Mutational analysis of a nanobody designed against a YdhR family protein

The target is a bacterial YdhR family protein with the sequence: MHILIAEFSYSLTEAQLLATAEQLAPNFSAIPGCYEKTWLIDAATSTAGGVYKFRDEASLRAYLASPLWKGVESTPQFTNLTTRVFGVMDAATRVTHGTPAEPATR

The starting nanobody, numbered sequentially along its chain, is: QVQLQESGGGLVQPGGSLRLSCAASGTISGTISMGWYRQAPGKERELVASILISGVADYAESVEGRFTISRDNVKNTLYLQMNSLKPEDTAMYYCRDYQSGSWGQGTQVTVSS

Modelled complex:
């Protein structure tokens, strides 16, 4: 399992951002290999983002090359976009009762 | 690949109005953001207005209050209503789909003095 952490500044009101996210959510639910997306907001700093869980790094990289991601990158209301990519330390994650990765198909 | 075609440009007097249309060859219903740009002779292309899937719009300061962007996700068409036109609005106007990165061919708007 690989995790993508994305964050960006937004030039919308909080209410506008939440409404936009609700309308976009179905498009993000169909991302190949993505098991989960947690939608993040820090209204105090007008920052939003997401934590995405992918089956593997290949699916994550395919998303970053997709038209959907290019749409995120190119949207004028979203600025200062940053991304980080992580693998998961499965054994440690299991101890803290985190959701373990779906078993690798290796 | 989405193809975009602008229309509705023309010659208009100062204070007049025009409505630009941008027809898309494919669906825009899932497109996060679309926008209108313009380019005057000898100048760089500049953002005029953009609109999110939710209908939330943002405008360049020079056109705010005079222009209105809208999108019809059923007809796959983006619009720009241009009111109180000024000679400074004279430019080639382009439609953009940010998700595909596509541009239209442009439609000329000329505001005669």
């Amino acid at each position: 399992m690989h995790i993508l952490i994305a964050e960006f500044s937004y030039s919308l009101t909080e209410a506008q951002l939440l409404a936009t996210a609700e309308q976009l959510a179905p498009n993000f639910s169909a991302i190949p290999g993505c098991y989960e997306k947690t939608w993040l907001i820090d209204a105090a700093t007008s920052t939003a983002g997401g934590v995405y869980k992918f089956r593997d790094e290949a699916s994550l990289r395919a998303y970053l090359a997709s038209p959907l991601w290019k749409g995120v990158e190119s949207t004028p209301q979203f600025t200062n976009l940053t991304t980080r990519v992580f693998g998961v330390m499965d054994a440690a994650t299991r101890v803290t009762h985190g959701t373990p990765a779906e078993p690798a198909t290796r | 690949q989405v193809q975009l075609q602008e229309s509705g440009g023309g010659l208009v007097q100062p204070g007049g109005s025009l409505r630009l249309s941008c027809a898309a060859s494919g669906t825009i219903s899932g497109t996060i953001s679309m926008g209108w740009y313009r380019q005057a002779p000898g100048k760089e292309r500049e953002l005029v207005a953009s609109i999110l899937i939710s209908g939330v719009a943002d405008y360049a300061e020079s056109v705010e209050g005079r222009f209105t962007i809208s999108r019809d996700n059923v007809k796959n068409t983006l619009y720009l209503q241009m009111n109180s036109l000024k000679p400074e609005d004279t430019a080639m106007y382009y439609c953009r789909d940010y998700q595909s990165g596509s541009w239209g061919q442009g439609t000329q708007v000329t505001v005669s003095s």

All structures and binding outcomes described here are computed predictions, unsupported by any measurement of affinity.

The first round introduces D58R in CDR2 of the nanobody, where the aspartate rests against target Q77. Predicted binding is essentially unchanged, and the starting design remains the baseline. The arginine keeps the Q77 contact and adds a hydrogen bond to the backbone of target P76. The cost of ordering a long, flexible side chain may offset that bond.

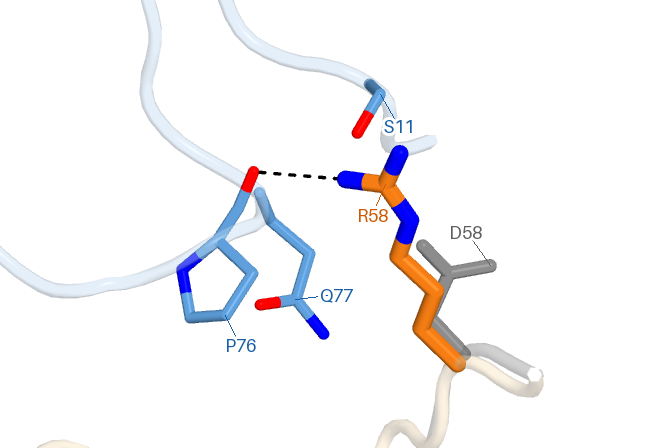
D58R beside target S11, P76 and Q77, with the old side chain in gray, the new one in orange and target residues in blue. Dashes in these pictures mark polar contacts in a single prediction; the discussion ignores those that don't recur across predictions.

Round two pairs two CDR2 mutations, L52I/D58K. The leucine touches target L12 and Q77, and the aspartate touches Q77. Predicted binding is stronger, so the double mutant becomes the baseline. I52 additionally reaches target T20, while K58 lies along target P76 and Q77 and donates a hydrogen bond to the P76 backbone. Further hydrogen bonds join binder S33 to target T75 and the backbone of binder V56 to target Q77. This target loop appears more firmly held, although the round cannot credit either mutation separately.

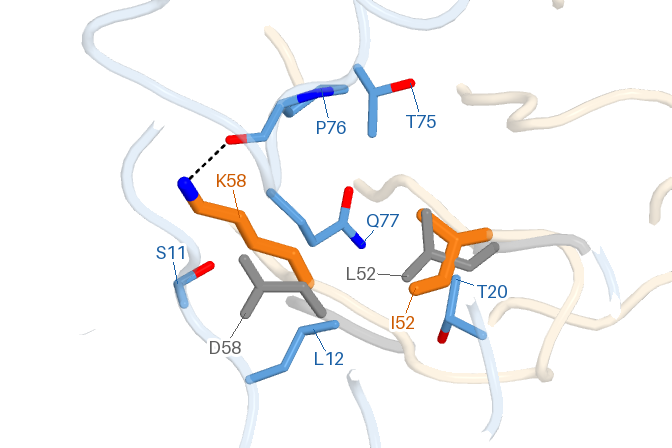
L52I/D58K with target S11, L12, T20, T75, P76 and Q77.

In round three, I52L restores leucine in place of an isoleucine that contacts target L12, T20 and Q77. The reversion makes little difference to predicted binding, and the baseline keeps I52. Leucine gives up only the T20 contact. Since this variant is the starting design with D58K alone, the lysine probably accounts for most of the preceding gain.

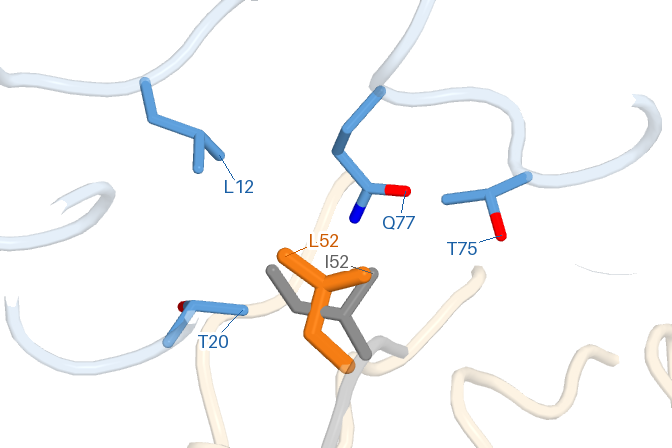
I52L among target L12, T20, T75 and Q77.

Round four tests S50H, at a CDR2 serine that sits against target P76 and hydrogen-bonds to Q77. Predicted binding is much weaker. Histidine still meets P76 but loses the bond to Q77, and binder S33 parts from target T75 as other contacts rearrange. The ring is probably too large for the space beside this loop.

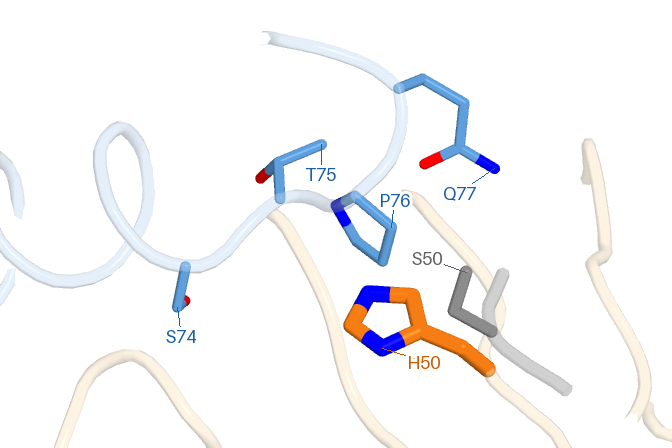
S50H next to target S74, T75, P76 and Q77.

The fifth round makes I53M in CDR2, where the isoleucine leans on L24 in a target helix. The result is weaker predicted binding. Methionine touches both target Q23 and L24, but binder I52 loses its contact with target Q77. A compact, branched side chain may support the neighboring residues better than a flexible one.

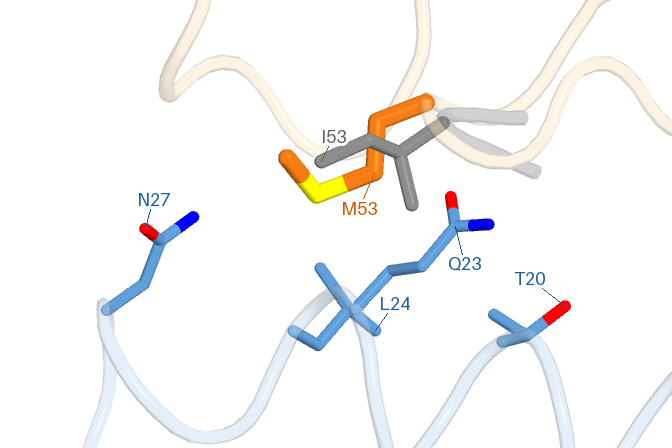
I53M facing target T20, Q23, L24 and N27.

Round six moves to CDR3 with Q99E, replacing a glutamine in contact with target P67 and L68. Predicted binding strengthens, and E99 joins the baseline. The glutamate retains only the P67 contact, while the backbone of binder S50 gains a hydrogen bond to target Q77 and binder I32 leaves target L68. The two side chains are similar in size, so charge is the likely cause. Target K70 is nearby, although no salt bridge is seen.

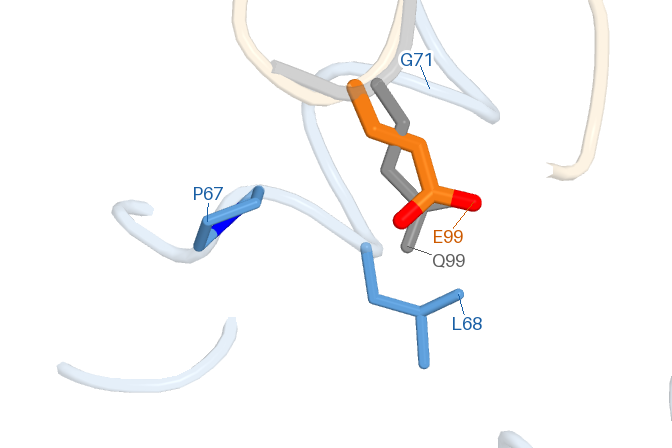
Q99E near target P67, L68 and G71.

I52S, in round seven, puts a small polar residue where isoleucine meets target L12, T20 and Q77. Predicted binding falls sharply. The variant cannot be placed reliably on the target, so its contacts are unknown. Because leucine and isoleucine both serve here, the position seems to need hydrophobic bulk.

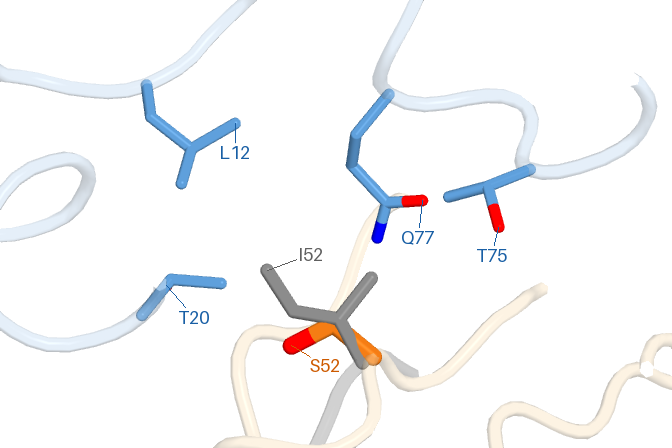
I52S laid onto the earlier design's pose, with target L12, T20, T75 and Q77.

Round eight introduces Y98H in CDR3, where the tyrosine lies against target S74 and P76. Binding is predicted to be stronger, and the baseline now carries L52I/D58K/Y98H/Q99E. Histidine touches the same two residues, so the contacts do not explain the gain. A smaller polar ring may simply be easier to accommodate.

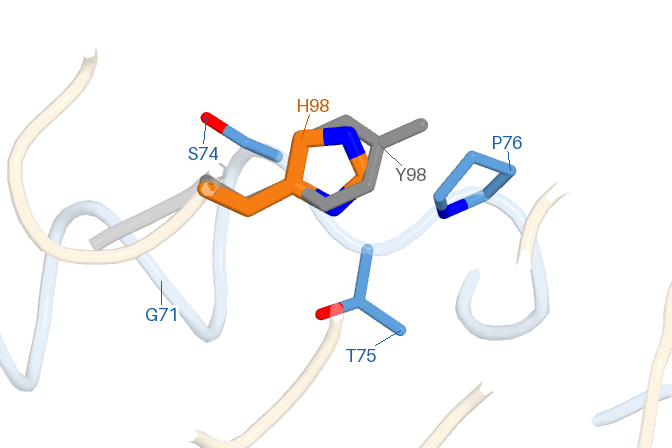
Y98H alongside target G71, S74, T75 and P76.

In round nine, E99A shortens a glutamate that, in the current baseline, rests on target G71. Predicted binding weakens. Alanine touches target P67 instead, and the hydrogen bond from the backbone of binder G30 to target N27 disappears. Binder I52 also shifts from target T20 toward T75 and F78. The glutamate may therefore influence how the whole nanobody is seated.

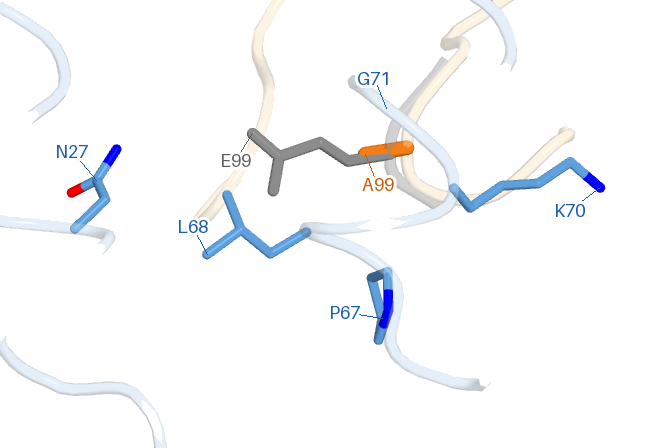
E99A with target N27, P67, L68, K70 and G71.

The tenth round tests R96K, at a CDR3 arginine that only grazes target S74. No appreciable change in predicted binding follows, and R96 stays. The lysine has no persistent contact with the target, consistent with a peripheral position where either positive residue will do.

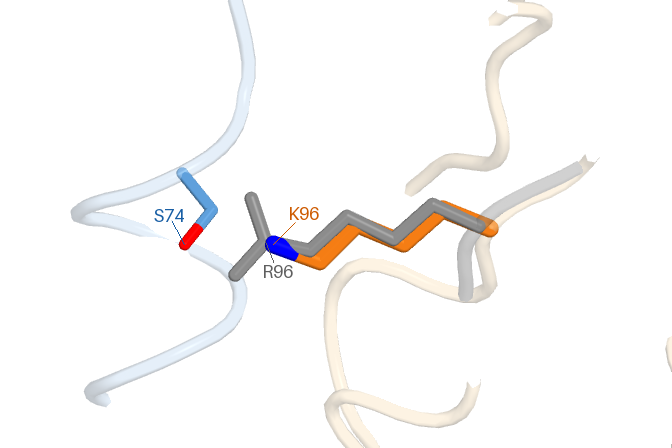
R96K and target S74.

Round eleven makes I32L in CDR1, where the isoleucine nestles among L24, G71 and V72 from two target helices. Predicted binding holds level, leaving the baseline as it is. Leucine keeps all three partners and adds target T75, which suggests that this largely nonpolar patch accepts either branching pattern.

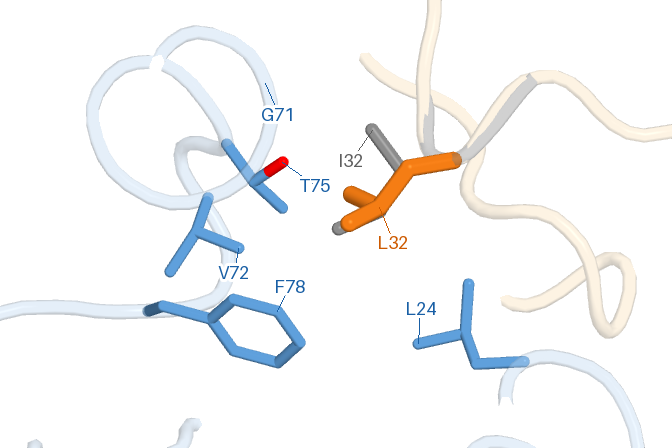
I32L among target L24, G71, V72, T75 and F78.

With E99V, round twelve exchanges the glutamate next to target G71 for a branched hydrophobic residue. The variant shows weaker predicted binding. Like alanine, valine moves to target P67, while binder G30 loses its bond to target N27 and binder I52 slips off target T20. The shared pattern suggests that nonpolar surface cannot replace the charge and reach of glutamate.

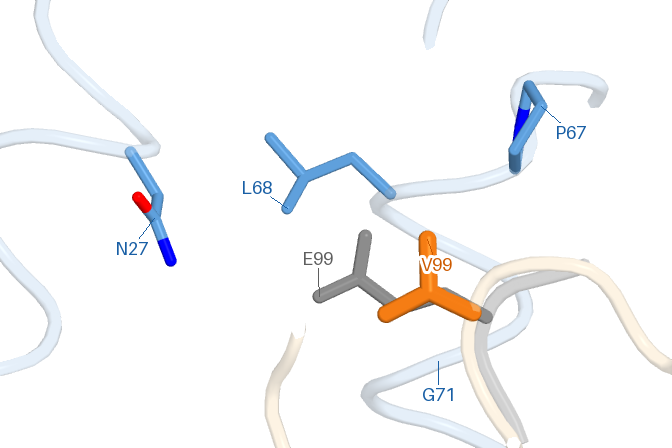
E99V beside target N27, P67, L68 and G71.

Round thirteen introduces S54P, at a CDR2 serine that both touches and hydrogen-bonds to target T20. Predicted binding is far weaker. The nanobody adopts a different pose, with the proline against target S74 and T75. Proline has neither a hydroxyl nor a backbone NH and restricts the backbone, so it probably removes the T20 anchor and distorts CDR2.

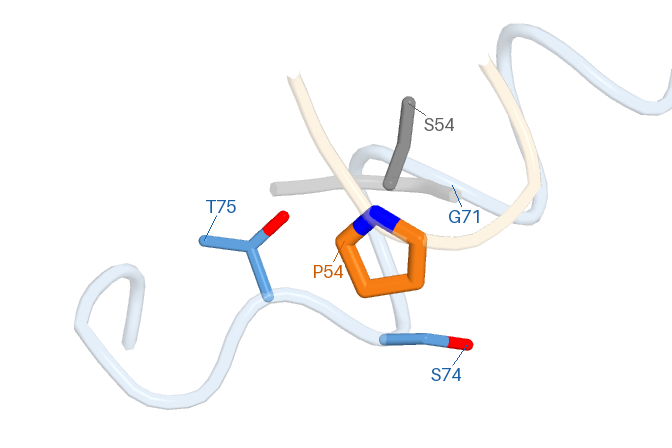
S54P with the old binder laid onto the new pose, showing target G71, S74 and T75.

In round fourteen, K58S replaces the lysine that runs along target P76 and Q77 and bonds to the P76 backbone. This weakens predicted binding. Serine keeps only the Q77 contact, and binder S50 loses its backbone hydrogen bond to that residue. Reach seems to matter, but it cannot be the whole explanation, because arginine also reaches P76 in round one without benefit.

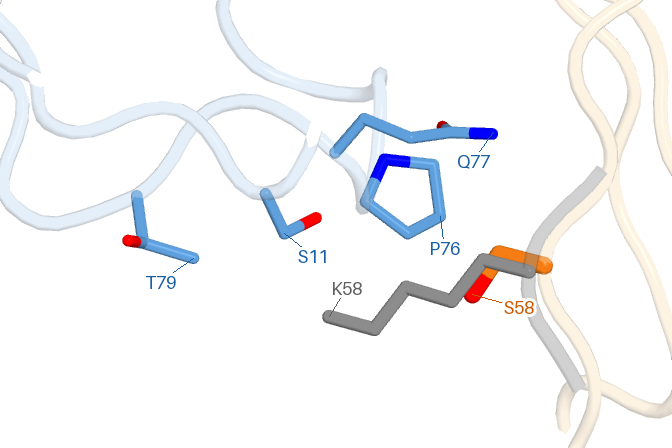
K58S near target S11, P76, Q77 and T79.

Round fifteen tests H98N, at the histidine touching target S74 and P76. Predicted binding is comparable to that of the baseline, which retains H98. Asparagine contacts only S74, implying that a compact polar residue here can do without the P76 contact.

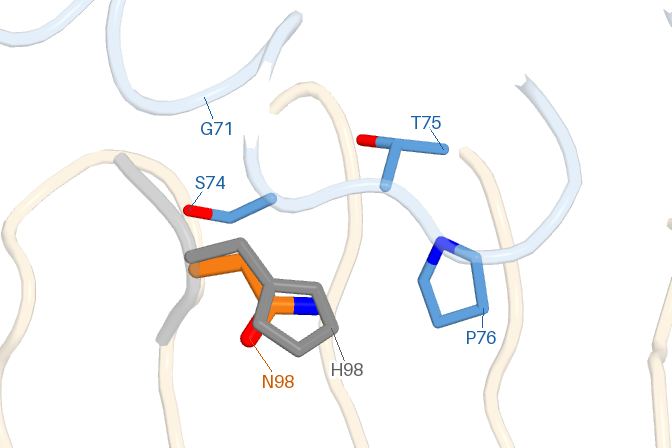
H98N facing target G71, S74, T75 and P76.

The sixteenth round makes S50W, where the serine adjoins target P76 and now bonds to Q77 through both its side chain and its backbone. A large loss of predicted binding results. No dependable arrangement of the complex emerges, so no new contacts can be assigned. As with histidine, the likeliest reason is that a ring crowds a closely fitting polar site.

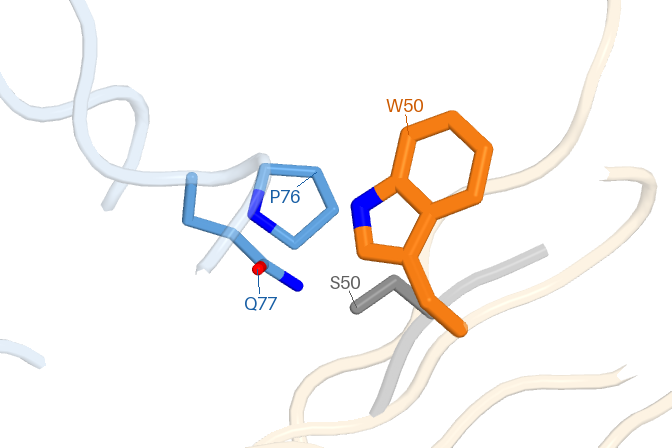
S50W with target P76 and Q77.

Round seventeen introduces E99W at the glutamate resting on target G71. Binding is predicted to be much weaker. Tryptophan spreads over target F28, L68, G71 and V72 and hydrogen-bonds to the G71 backbone. However, binder I32 loses target G71 and V72, and binder G30 loses its bond to target N27. The indole apparently wins its contacts by displacing CDR1, while also giving up the negative charge.

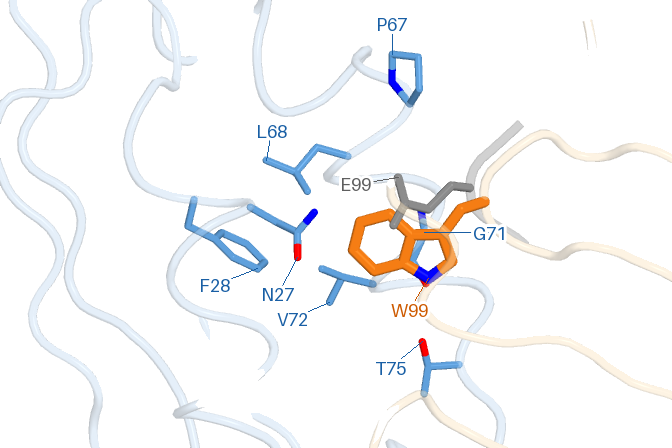
E99W among target N27, F28, P67, L68, G71, V72 and T75.

H98Q, in round eighteen, again replaces the histidine beside target S74 and P76. Predicted binding comes out weaker. Glutamine retains only S74, just as asparagine does, so the contacts do not account for their different outcomes. Its longer, more flexible side chain may be costlier to hold in place.

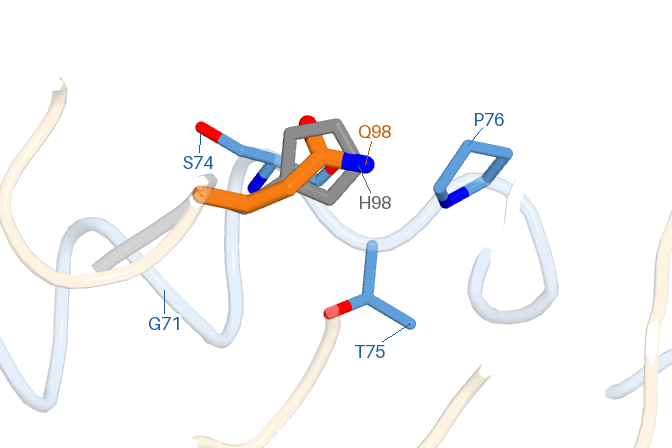
H98Q alongside target G71, S74, T75 and P76.

Round nineteen combines G30S/S50V. The CDR1 glycine bonds through its backbone to target N27, and the serine contacts target P76 and hydrogen-bonds to Q77. Together the mutations make predicted binding far weaker. S30 preserves the N27 bond, whereas V50 keeps only the P76 contact. Binder I52 and V56 also disengage from target Q77, and binder K58 loses its bond to target P76. Valine is the more plausible cause, given the other results at position 50, but neither mutation is tested alone.

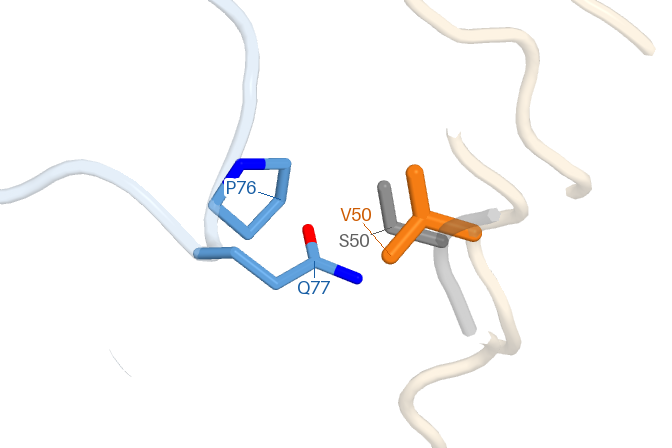
S50V next to target P76 and Q77.

The best design overall is L52I/D58K/Y98H/Q99E, which has a confidently modelled interface and far stronger predicted binding than the starting nanobody. Its sequence is: QVQLQESGGGLVQPGGSLRLSCAASGTISGTISMGWYRQAPGKERELVASIIISGVAKYAESVEGRFTISRDNVKNTLYLQMNSLKPEDTAMYYCRDHESGSWGQGTQVTVSS

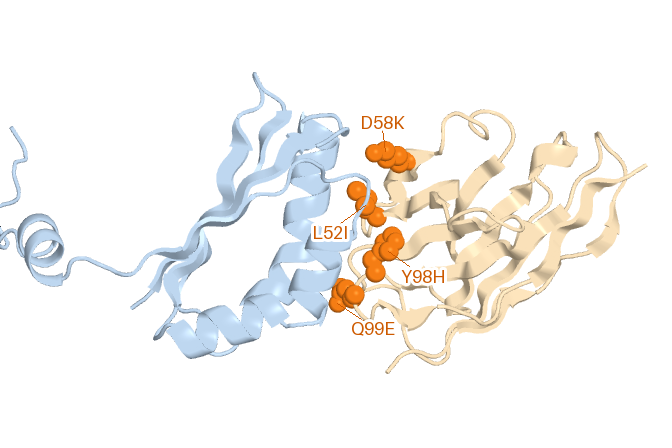
The whole final complex, with the target in pale blue, the binder in pale orange and side chains that differ from the start as orange spheres.

Taken together, the predictions favor a binder that holds the target loop at T75, P76 and Q77 through hydrogen bonds from its own S33, S50, K58 and V56 backbone. Position 50 calls for a small serine, and position 58 does best with lysine. Toward the target helices, branched aliphatic residues are preferred, with isoleucine or leucine at binder positions 32 and 52 and isoleucine at 53. These are flanked by hydrogen bonds from binder S54 to target T20 and from the binder G30 backbone to target N27. In CDR3, the favored residues are a compact polar histidine or asparagine at 98 and glutamate at 99.

The predictions disfavor bulky residues at binder position 50, serine at 52 or 58, methionine at 53, proline at 54, tyrosine or glutamine at 98, and the uncharged residues tried at 99. Additional contacts are no guarantee of stronger predicted binding, particularly when they come at the expense of those that neighboring residues already make.